Engineer: This site on the 5'-deoxynucleotidase HDDC2 mixes hydrophobic side chains with charged ones and exposed loop backbone. A binder has to cover the greasy parts without stranding polar groups away from water.

The target sequence is: MEISQLFEFMELVGRLKHMKRTGWVRLGINDPESIAGHMYRMALLATLVDTKENIDKAKVMEMALVHDLAEAIVGDITPHCGVSVEEKHRLEDDAMIEISKLLGNKGPDTLKLFREYELRESPEAKYVKDLDRLDLIMQAYEYEKRDQRSGQLDEFFSETPKISHPLLSKVANEIMIRRAAAIASSTITH

The starting design, a helical minibinder of 64 residues, is: MTPREKELRRLLLAEIERALARQQRARERILRSGLPLRERLRLYEEANERFWAADDRAYERYGR

Predicted complex (target, then binder):
């Protein structure tokens, strides 16, 4: 890897530290999380995988860090952007091809990992998708509490039943229990 | 929320949505431009700065 390419890659990744997630921005959430913050919590939560499972812990940690890397180039494309799912995948794949060129001999493995995530077929890819869903509902729950908006971010909690991994589903259910208690408390104490 | 607070929030979110749409159109033009990656990133940053300026103005007008 040449130094100039590494420097370009560092500048590119640095954008994710300041790019805000569009889903929060469009709803007027104050000081919303960065894309990098989302990716970081996912990667850290990936360490929760049980060693008895047929899931490679190091792979899921790396996959969590790679899965949104294309957004440094194409932005955080949401369903509200008017871009089809197919076009979103194409734009992100093209972006990952460009990023892989900056990574020299590490580029092909990074691109392969991204594409594995996009296919959603491997146990690792399915687990990382469930982490993505879990982080989203946890963040929505946190914003409802932080901003005293109990019950106002309902749209994000539709992801809860899509979480299939047993441990992650249990955590998601705990979030829903705590959310329900917070909603009930806000109704009573007004 | 009071009816006035609900109306101000509605106006705020409408302004934000328009600013997001402009940014998304600019981003799409830049992505399809055929320019080298470094130039596209610079232009994307400029579009992002314009978005945040518009977001700040929307909050000044209808927020807080």
């Amino acid at each position: 890897m040449e130094i100039s390419q590494l420097f370009e890659f560092m500048e590119l990744v640095g954008r994710l530290k300041h790019m805000k997630r569009t889903g929060w921005v469009r709803l007027g959430i104050n000081d919303p999380e960065s894309i990098a913050g989302h990716m970081y919590r996912m990667a850290l939560l990936a360490t929760l995988v049980d060693t008895k499972e047929n899931i490679d812990k190091a792979k899921v940690m790396e996959m969590a860090l790679v899965h949104d890397l294309a957004e440094a180039i194409v932005g955080d494309i949401t369903p509200h952007c008017g871009v089809s799912v197919e076009e979103k995948h194409r734009l992100e794949d093209d972006a990952m091809i460009e990023i892989s060129k900056l990574l020299g001999n590490k580029g092909p493995d990074t691109l392969k990992l991204f594409r594995e995530y996009e296919l959603r077929e491997s146990p690792e890819a399915k687990y990382v998708k469930d982490l993505d869903r879990l982080d989203l509902i946890m963040q929505a729950y946190e914003y409802e509490k932080r901003d005293q908006r109990s019950g106002q971010l309902d749209e994000f909690f539709s992801e809860t039943p899509k979480i299939s991994h047993p441990l992650l589903s249990k955590v998601a259910n705990e979030i829903m229990i705590r959310r329900a208690a917070a909603i009930a408390s806000s109704t009573i104490t007004h | 929320m009071t009816p006035r607070e609900k109306e101000l929030r509605r106006l705020l979110l409408a302004e934000i949505e328009r600013a997001l749409a402009r940014q998304q159109r600019a981003r799409e033009r830049i992505l399809r431009s055929g320019l080298p990656l470094r130039e596209r990133l610079r232009l994307y940053e400029e579009a992002n700065e314009r978005f945040w300026a518009a977001d700040d103005r929307a909050y000044e007008r209808y927020g807080r």

Analyst: All structures and effects on binding here are a model's predictions, with no assay behind them. Each candidate is compared with the working design, the best so far.

Engineer: What does F to W at position 51, in the binder's second helix, do?

Analyst: Predicted affinity falls sharply. F51 rests against the target's V25, while the tryptophan candidate cannot be placed reliably. The larger ring may not fit, though there is no dependable structure to confirm that.

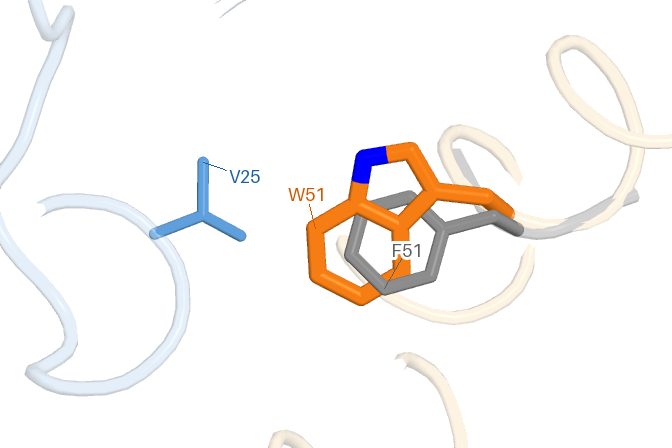
F to W at position 51 near target V25, overlaid on the earlier pose, with the old side chain gray, the new one orange and target residues blue. In every panel, a dashed line is a polar contact in that particular model; the text counts only contacts that most of the models share.

Engineer: And R to K at position 32, in the first helix?

Analyst: It ranks about the same. R32 forms a salt bridge with target E87, which lysine only grazes, while binder L31 gains contact with target L91. Either the bridge is worth little or the new packing offsets its loss.

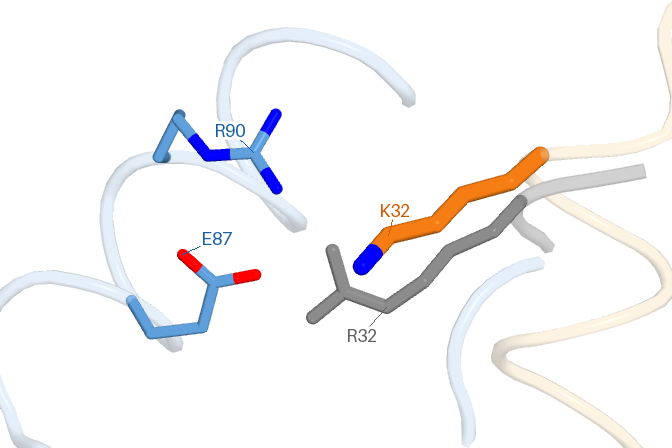
R to K at position 32, with target E87 and R90.

Engineer: What about Q to F at position 24, on the same helix?

Analyst: Predicted affinity is essentially unchanged. Both side chains lie against target C81, so the ring finds no new partner. Binder R27 adds a hydrogen bond to the backbone of target I73, without evident benefit.

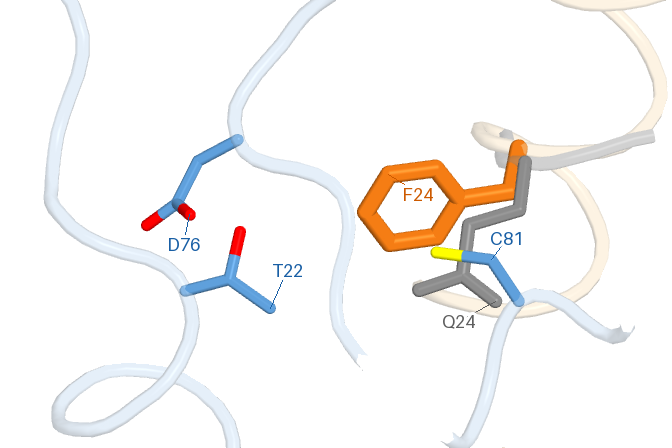
Q to F at position 24, with target T22, D76 and C81.

Engineer: How does L to M at position 31 fare?

Analyst: It ranks level with the working design. Leucine touches target V74, and the longer, flexible methionine reaches L91 as well. Either hydrophobic side chain seems to suit this patch.

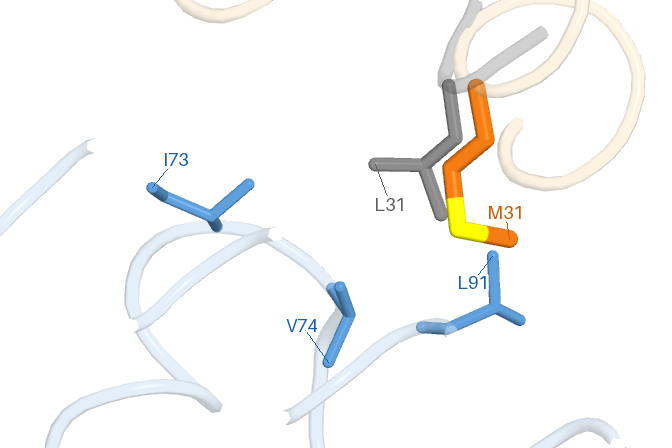
L to M at position 31, with target I73, V74 and L91.

Engineer: On the second helix, what comes of L to W at position 41?

Analyst: That candidate ranks far worse. L41 sits against target L12 and R15, and with tryptophan the binding arrangement becomes uncertain. A plausible reading is that a space suited to leucine cannot take a broad, rigid indole.

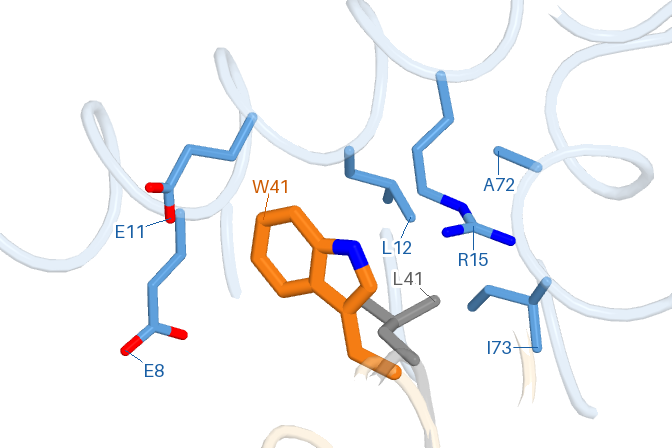
L to W at position 41, overlaid on the earlier pose, with target residues including L12, R15 and I73.

Engineer: And L to Y at position 37, a turn away?

Analyst: It is predicted to weaken binding greatly. L37 makes hydrophobic contact with target I73, whereas the tyrosine candidate has no trustworthy placement. Its bulk or its polar hydroxyl may be hard to accommodate. The start remains the working design.

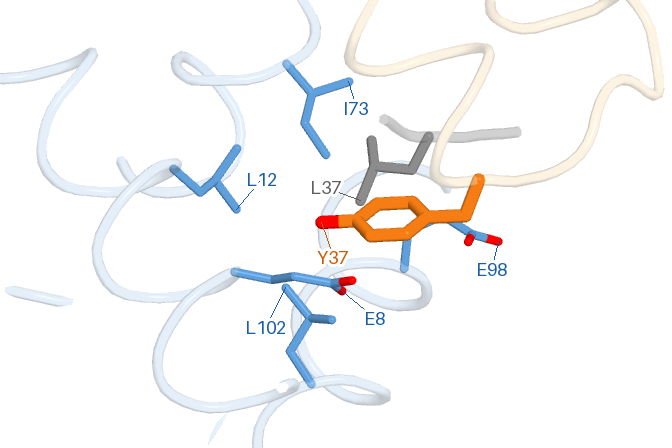
L to Y at position 37, with target residues including I73, E98 and L102.

Engineer: What happens with N to D at position 48, further along that helix?

Analyst: Predicted affinity increases, and the mutation is carried forward. Asparagine has no lasting partner, but aspartate, similar in size and negatively charged, forms a salt bridge with target R15. Binder E45 already pairs with that arginine, so added charge complementarity is the likely reason.

Elsewhere, binder L37 gains contact with target L102 and binder Y59 with target G28. Against that, binder L31 leaves target V74, and binder R27 comes near the similarly charged R15.

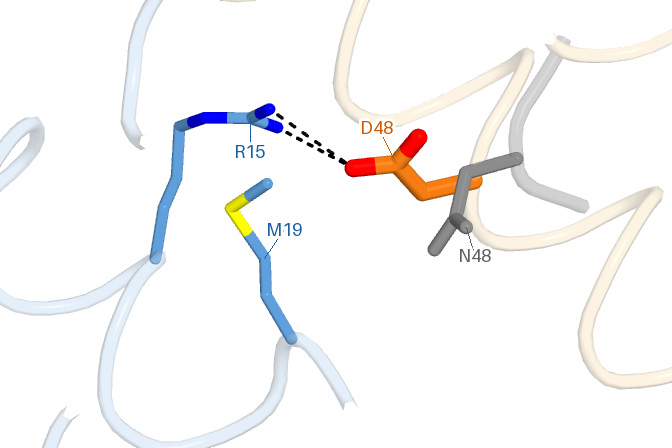
N to D at position 48, with target R15 and M19.

Engineer: What about R to W at position 9, early in the first helix?

Analyst: Predicted affinity holds steady. R9 hydrogen-bonds to the backbone of target L27 but lies near the target's positive R149. Tryptophan instead leans on target G28 and R149. Packing and relief from repulsion may balance the lost bond. R9 stays.

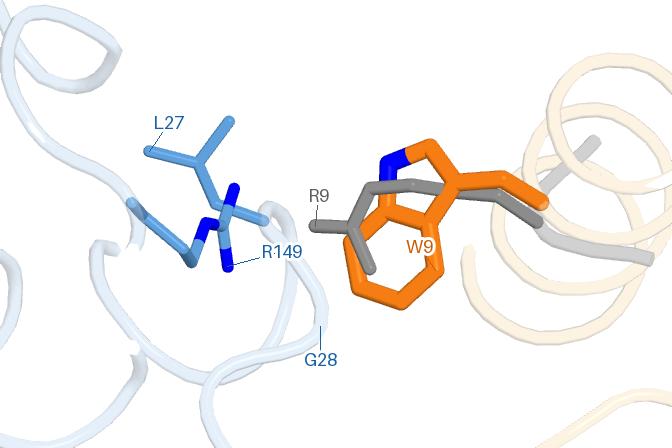
R to W at position 9, with target L27, G28 and R149.

Engineer: And Y to K at position 59, late in the second helix?

Analyst: This ranks better and joins the working design. Tyrosine touches target G28 and hydrogen-bonds to its backbone. Lysine still touches G28 but bonds to N30, so a flexible donor may suit this loop. Other shifts could matter too: target V25 gains binder W52 and loses binder I16, and binder R9 gives up its bond to target L27.

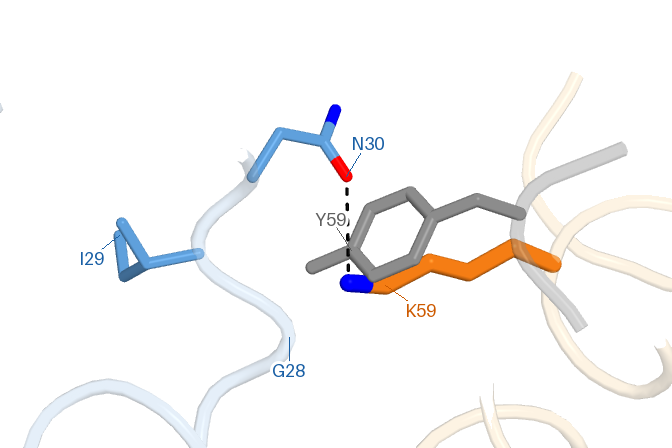
Y to K at position 59, with target G28, I29 and N30.

Engineer: With D48 and K59 in the binder, what does Q to F at position 24 do?

Analyst: The ranking hardly moves. Here glutamine touches target C81 and hydrogen-bonds to its backbone. Phenylalanine gives up that bond and lies across C81 and V83, while binder R32 pairs with target E87. It looks like an even trade, and Q24 stays.

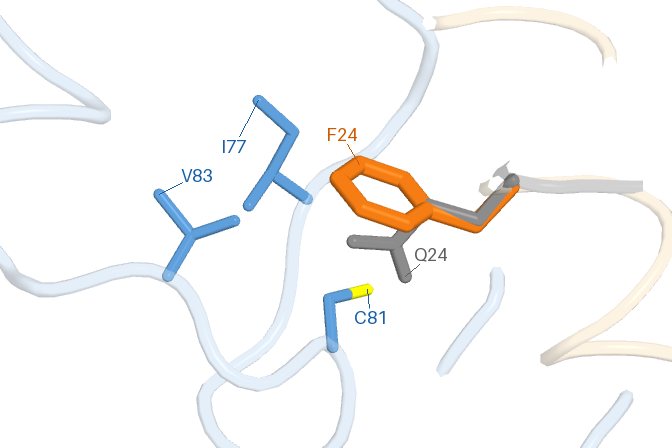
Q to F at position 24, with target I77, C81 and V83.

Engineer: How about D to Y at position 55, in the second helix?

Analyst: There is no appreciable change in predicted affinity. Aspartate has no persistent contact, whereas tyrosine meets target V25 and hydrogen-bonds to the backbone of I29. Binder Y44 loses contact with target R15, which may cancel the gain. The mutation is not kept.

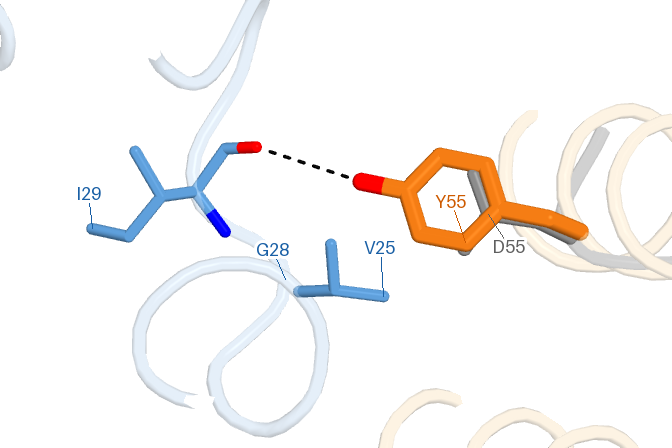
D to Y at position 55, with target V25, G28 and I29.

Engineer: What follows from R to N at position 40, on that same helix?

Analyst: Predicted affinity decreases. R40 forms a salt bridge with target E98, and the shorter, neutral asparagine finds no stable partner. Losing that charge pair is the simplest explanation, although other contacts move too. For example, binder Q24 shifts from target C81 to V74 and I77, and binder K59 comes off target G28.

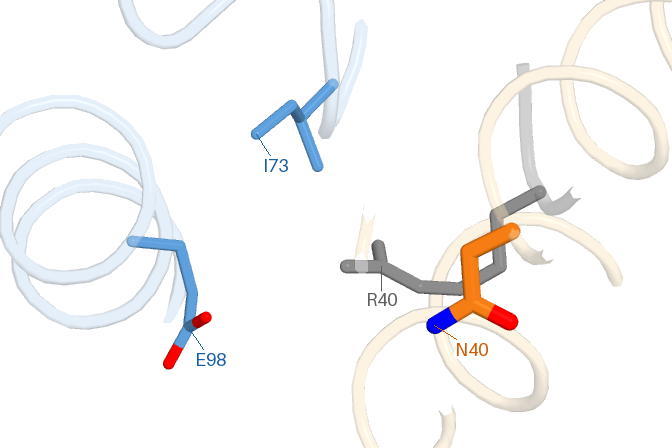
R to N at position 40, with target I73 and E98.

Engineer: And I to S at position 16, in the first helix?

Analyst: It ranks much worse. In the working design, I16 lies against target R26, while the small, polar serine only brushes V25. Isoleucine probably supplies useful nonpolar cover for the arginine's carbon chain. The disturbance also spreads, with binder Q24 losing target C81 and binder L41 losing target R15, despite some new contacts elsewhere.

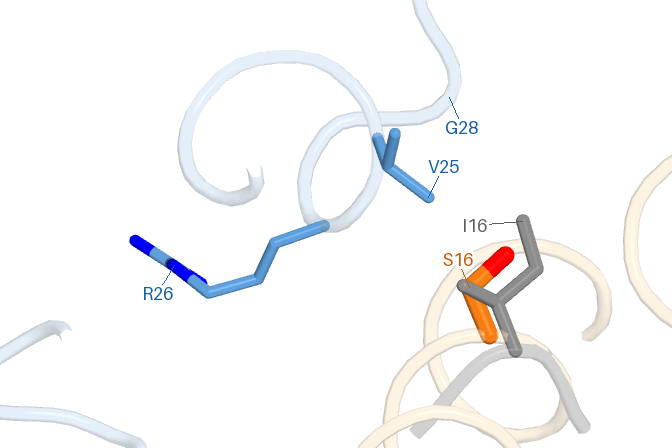
I to S at position 16, with target V25, R26 and G28.

Engineer: What about L to Y at position 13 together with Q to M at position 24?

Analyst: The pair is predicted to weaken binding substantially. Tyrosine keeps leucine's contact with target L27 and adds a hydrogen bond to R149. Methionine stays against target C81 but loses glutamine's backbone bond. Binder R9 and Y44 also gain hydrogen bonds, so the contacts do not explain the drop, and neither mutation can be singled out.

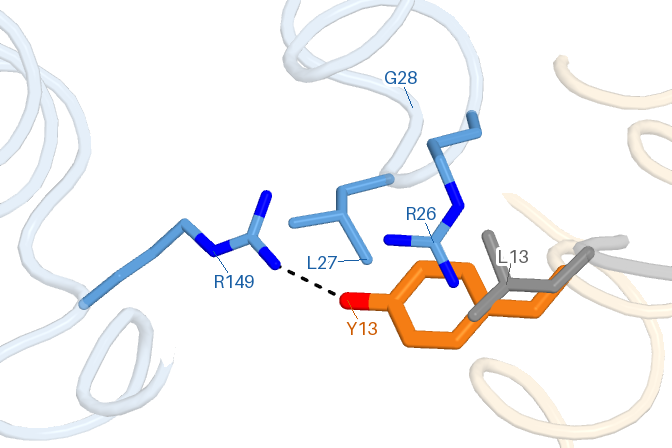
L to Y at position 13, with target R26, L27, G28 and R149.

Engineer: And R to M at position 40 with L to V at position 41?

Analyst: Predicted affinity falls a long way. Methionine cannot make the salt bridge to target E98. The shorter valine touches target I73 in place of L12 and R15, and binder Y44 also parts from R15. The lost bridge echoes the asparagine result at position 40, but each mutation's share is unknown.

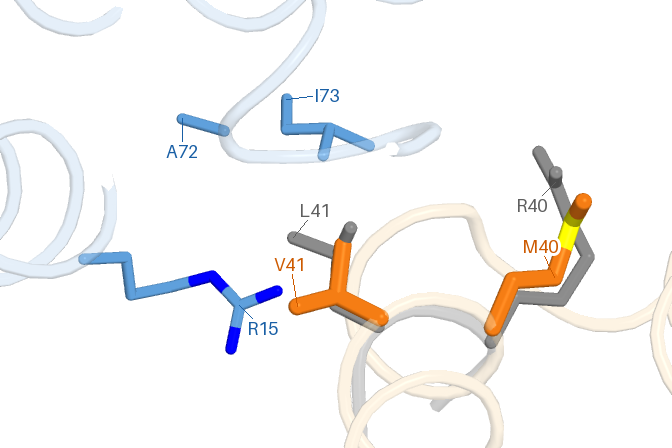
R to M at position 40 and L to V at position 41, with the old binder overlaid on the new pose beside target R15, A72 and I73.

Engineer: How does R to Q at position 27 fare alongside K to Y at position 59?

Analyst: The candidate ranks about even, so neither is kept. Glutamine replaces a like-charge approach to target R15 with a hydrogen bond. Tyrosine trades lysine's bond to target N30 for one to the G28 backbone, and touches both residues. Since lysine ranks above tyrosine as a single mutation, Q27 may be compensating, but several other contacts shift and it is never assessed alone.

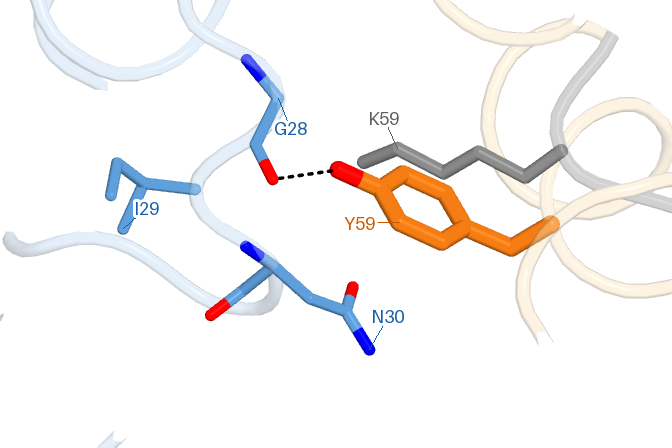
K to Y at position 59, with target G28, I29 and N30.

Engineer: What about Q to F at position 24 with E to M at position 28, a turn apart?

Analyst: Predicted affinity rises, and both are kept. Phenylalanine loses the backbone bond to target C81 but spreads over I77, C81 and V83. Binder E28 only skims target V83, and methionine lightly touches V74 and L91.

F24 alone makes no clear difference to this same working design, so M28 appears to matter, by itself or with the ring. Removing a charge beside a hydrophobic patch may help the ring settle, but methionine's faint contacts do not establish that.

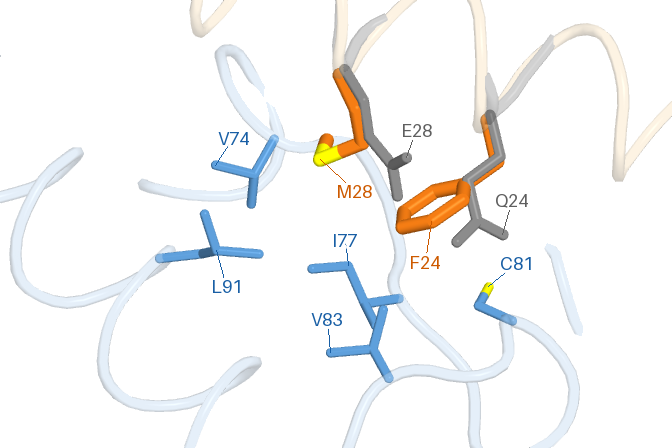
Q to F at position 24 and E to M at position 28, with target V74, I77, C81, V83 and L91.

Engineer: Which design ranks best overall?

Analyst: The one combining Q to F at position 24, E to M at position 28, N to D at position 48 and Y to K at position 59. It ranks far better than the start, and its interface is predicted with confidence.

Its sequence is: MTPREKELRRLLLAEIERALARQFRARMRILRSGLPLRERLRLYEEADERFWAADDRAKERYGR

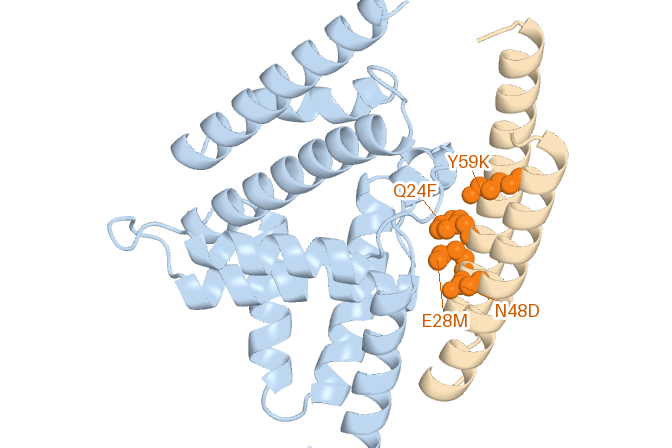
The final complex, with the target pale blue, the binder pale orange and side chains that differ from the start as orange spheres.

Engineer: So what does this target want from a binder?

Analyst: The predictions favor complementary charges along the second helix: acidic E45 and D48 facing target R15, and a long, basic R40 facing target E98. At binder position 59, they favor lysine reaching target N30.

They also favor hydrophobic side chains of the right size: binder L37 on target I73 and L102, L41 on target L12 and R15, F51 on target V25, and I16 on target R26. The target patch of I77, C81 and V83 suits binder F24 when M28 accompanies it. Binder positions 9, 31, 32 and 55 tolerate the substitutions tried.

The predictions argue against larger aromatics at positions 37, 41 and 51, a small polar residue at 16, a neutral one at 40, and Y13 combined with M24. Extra contacts alone are a poor guide to predicted affinity, which seems to depend more on preserving close hydrophobic fits and matching the charges around them.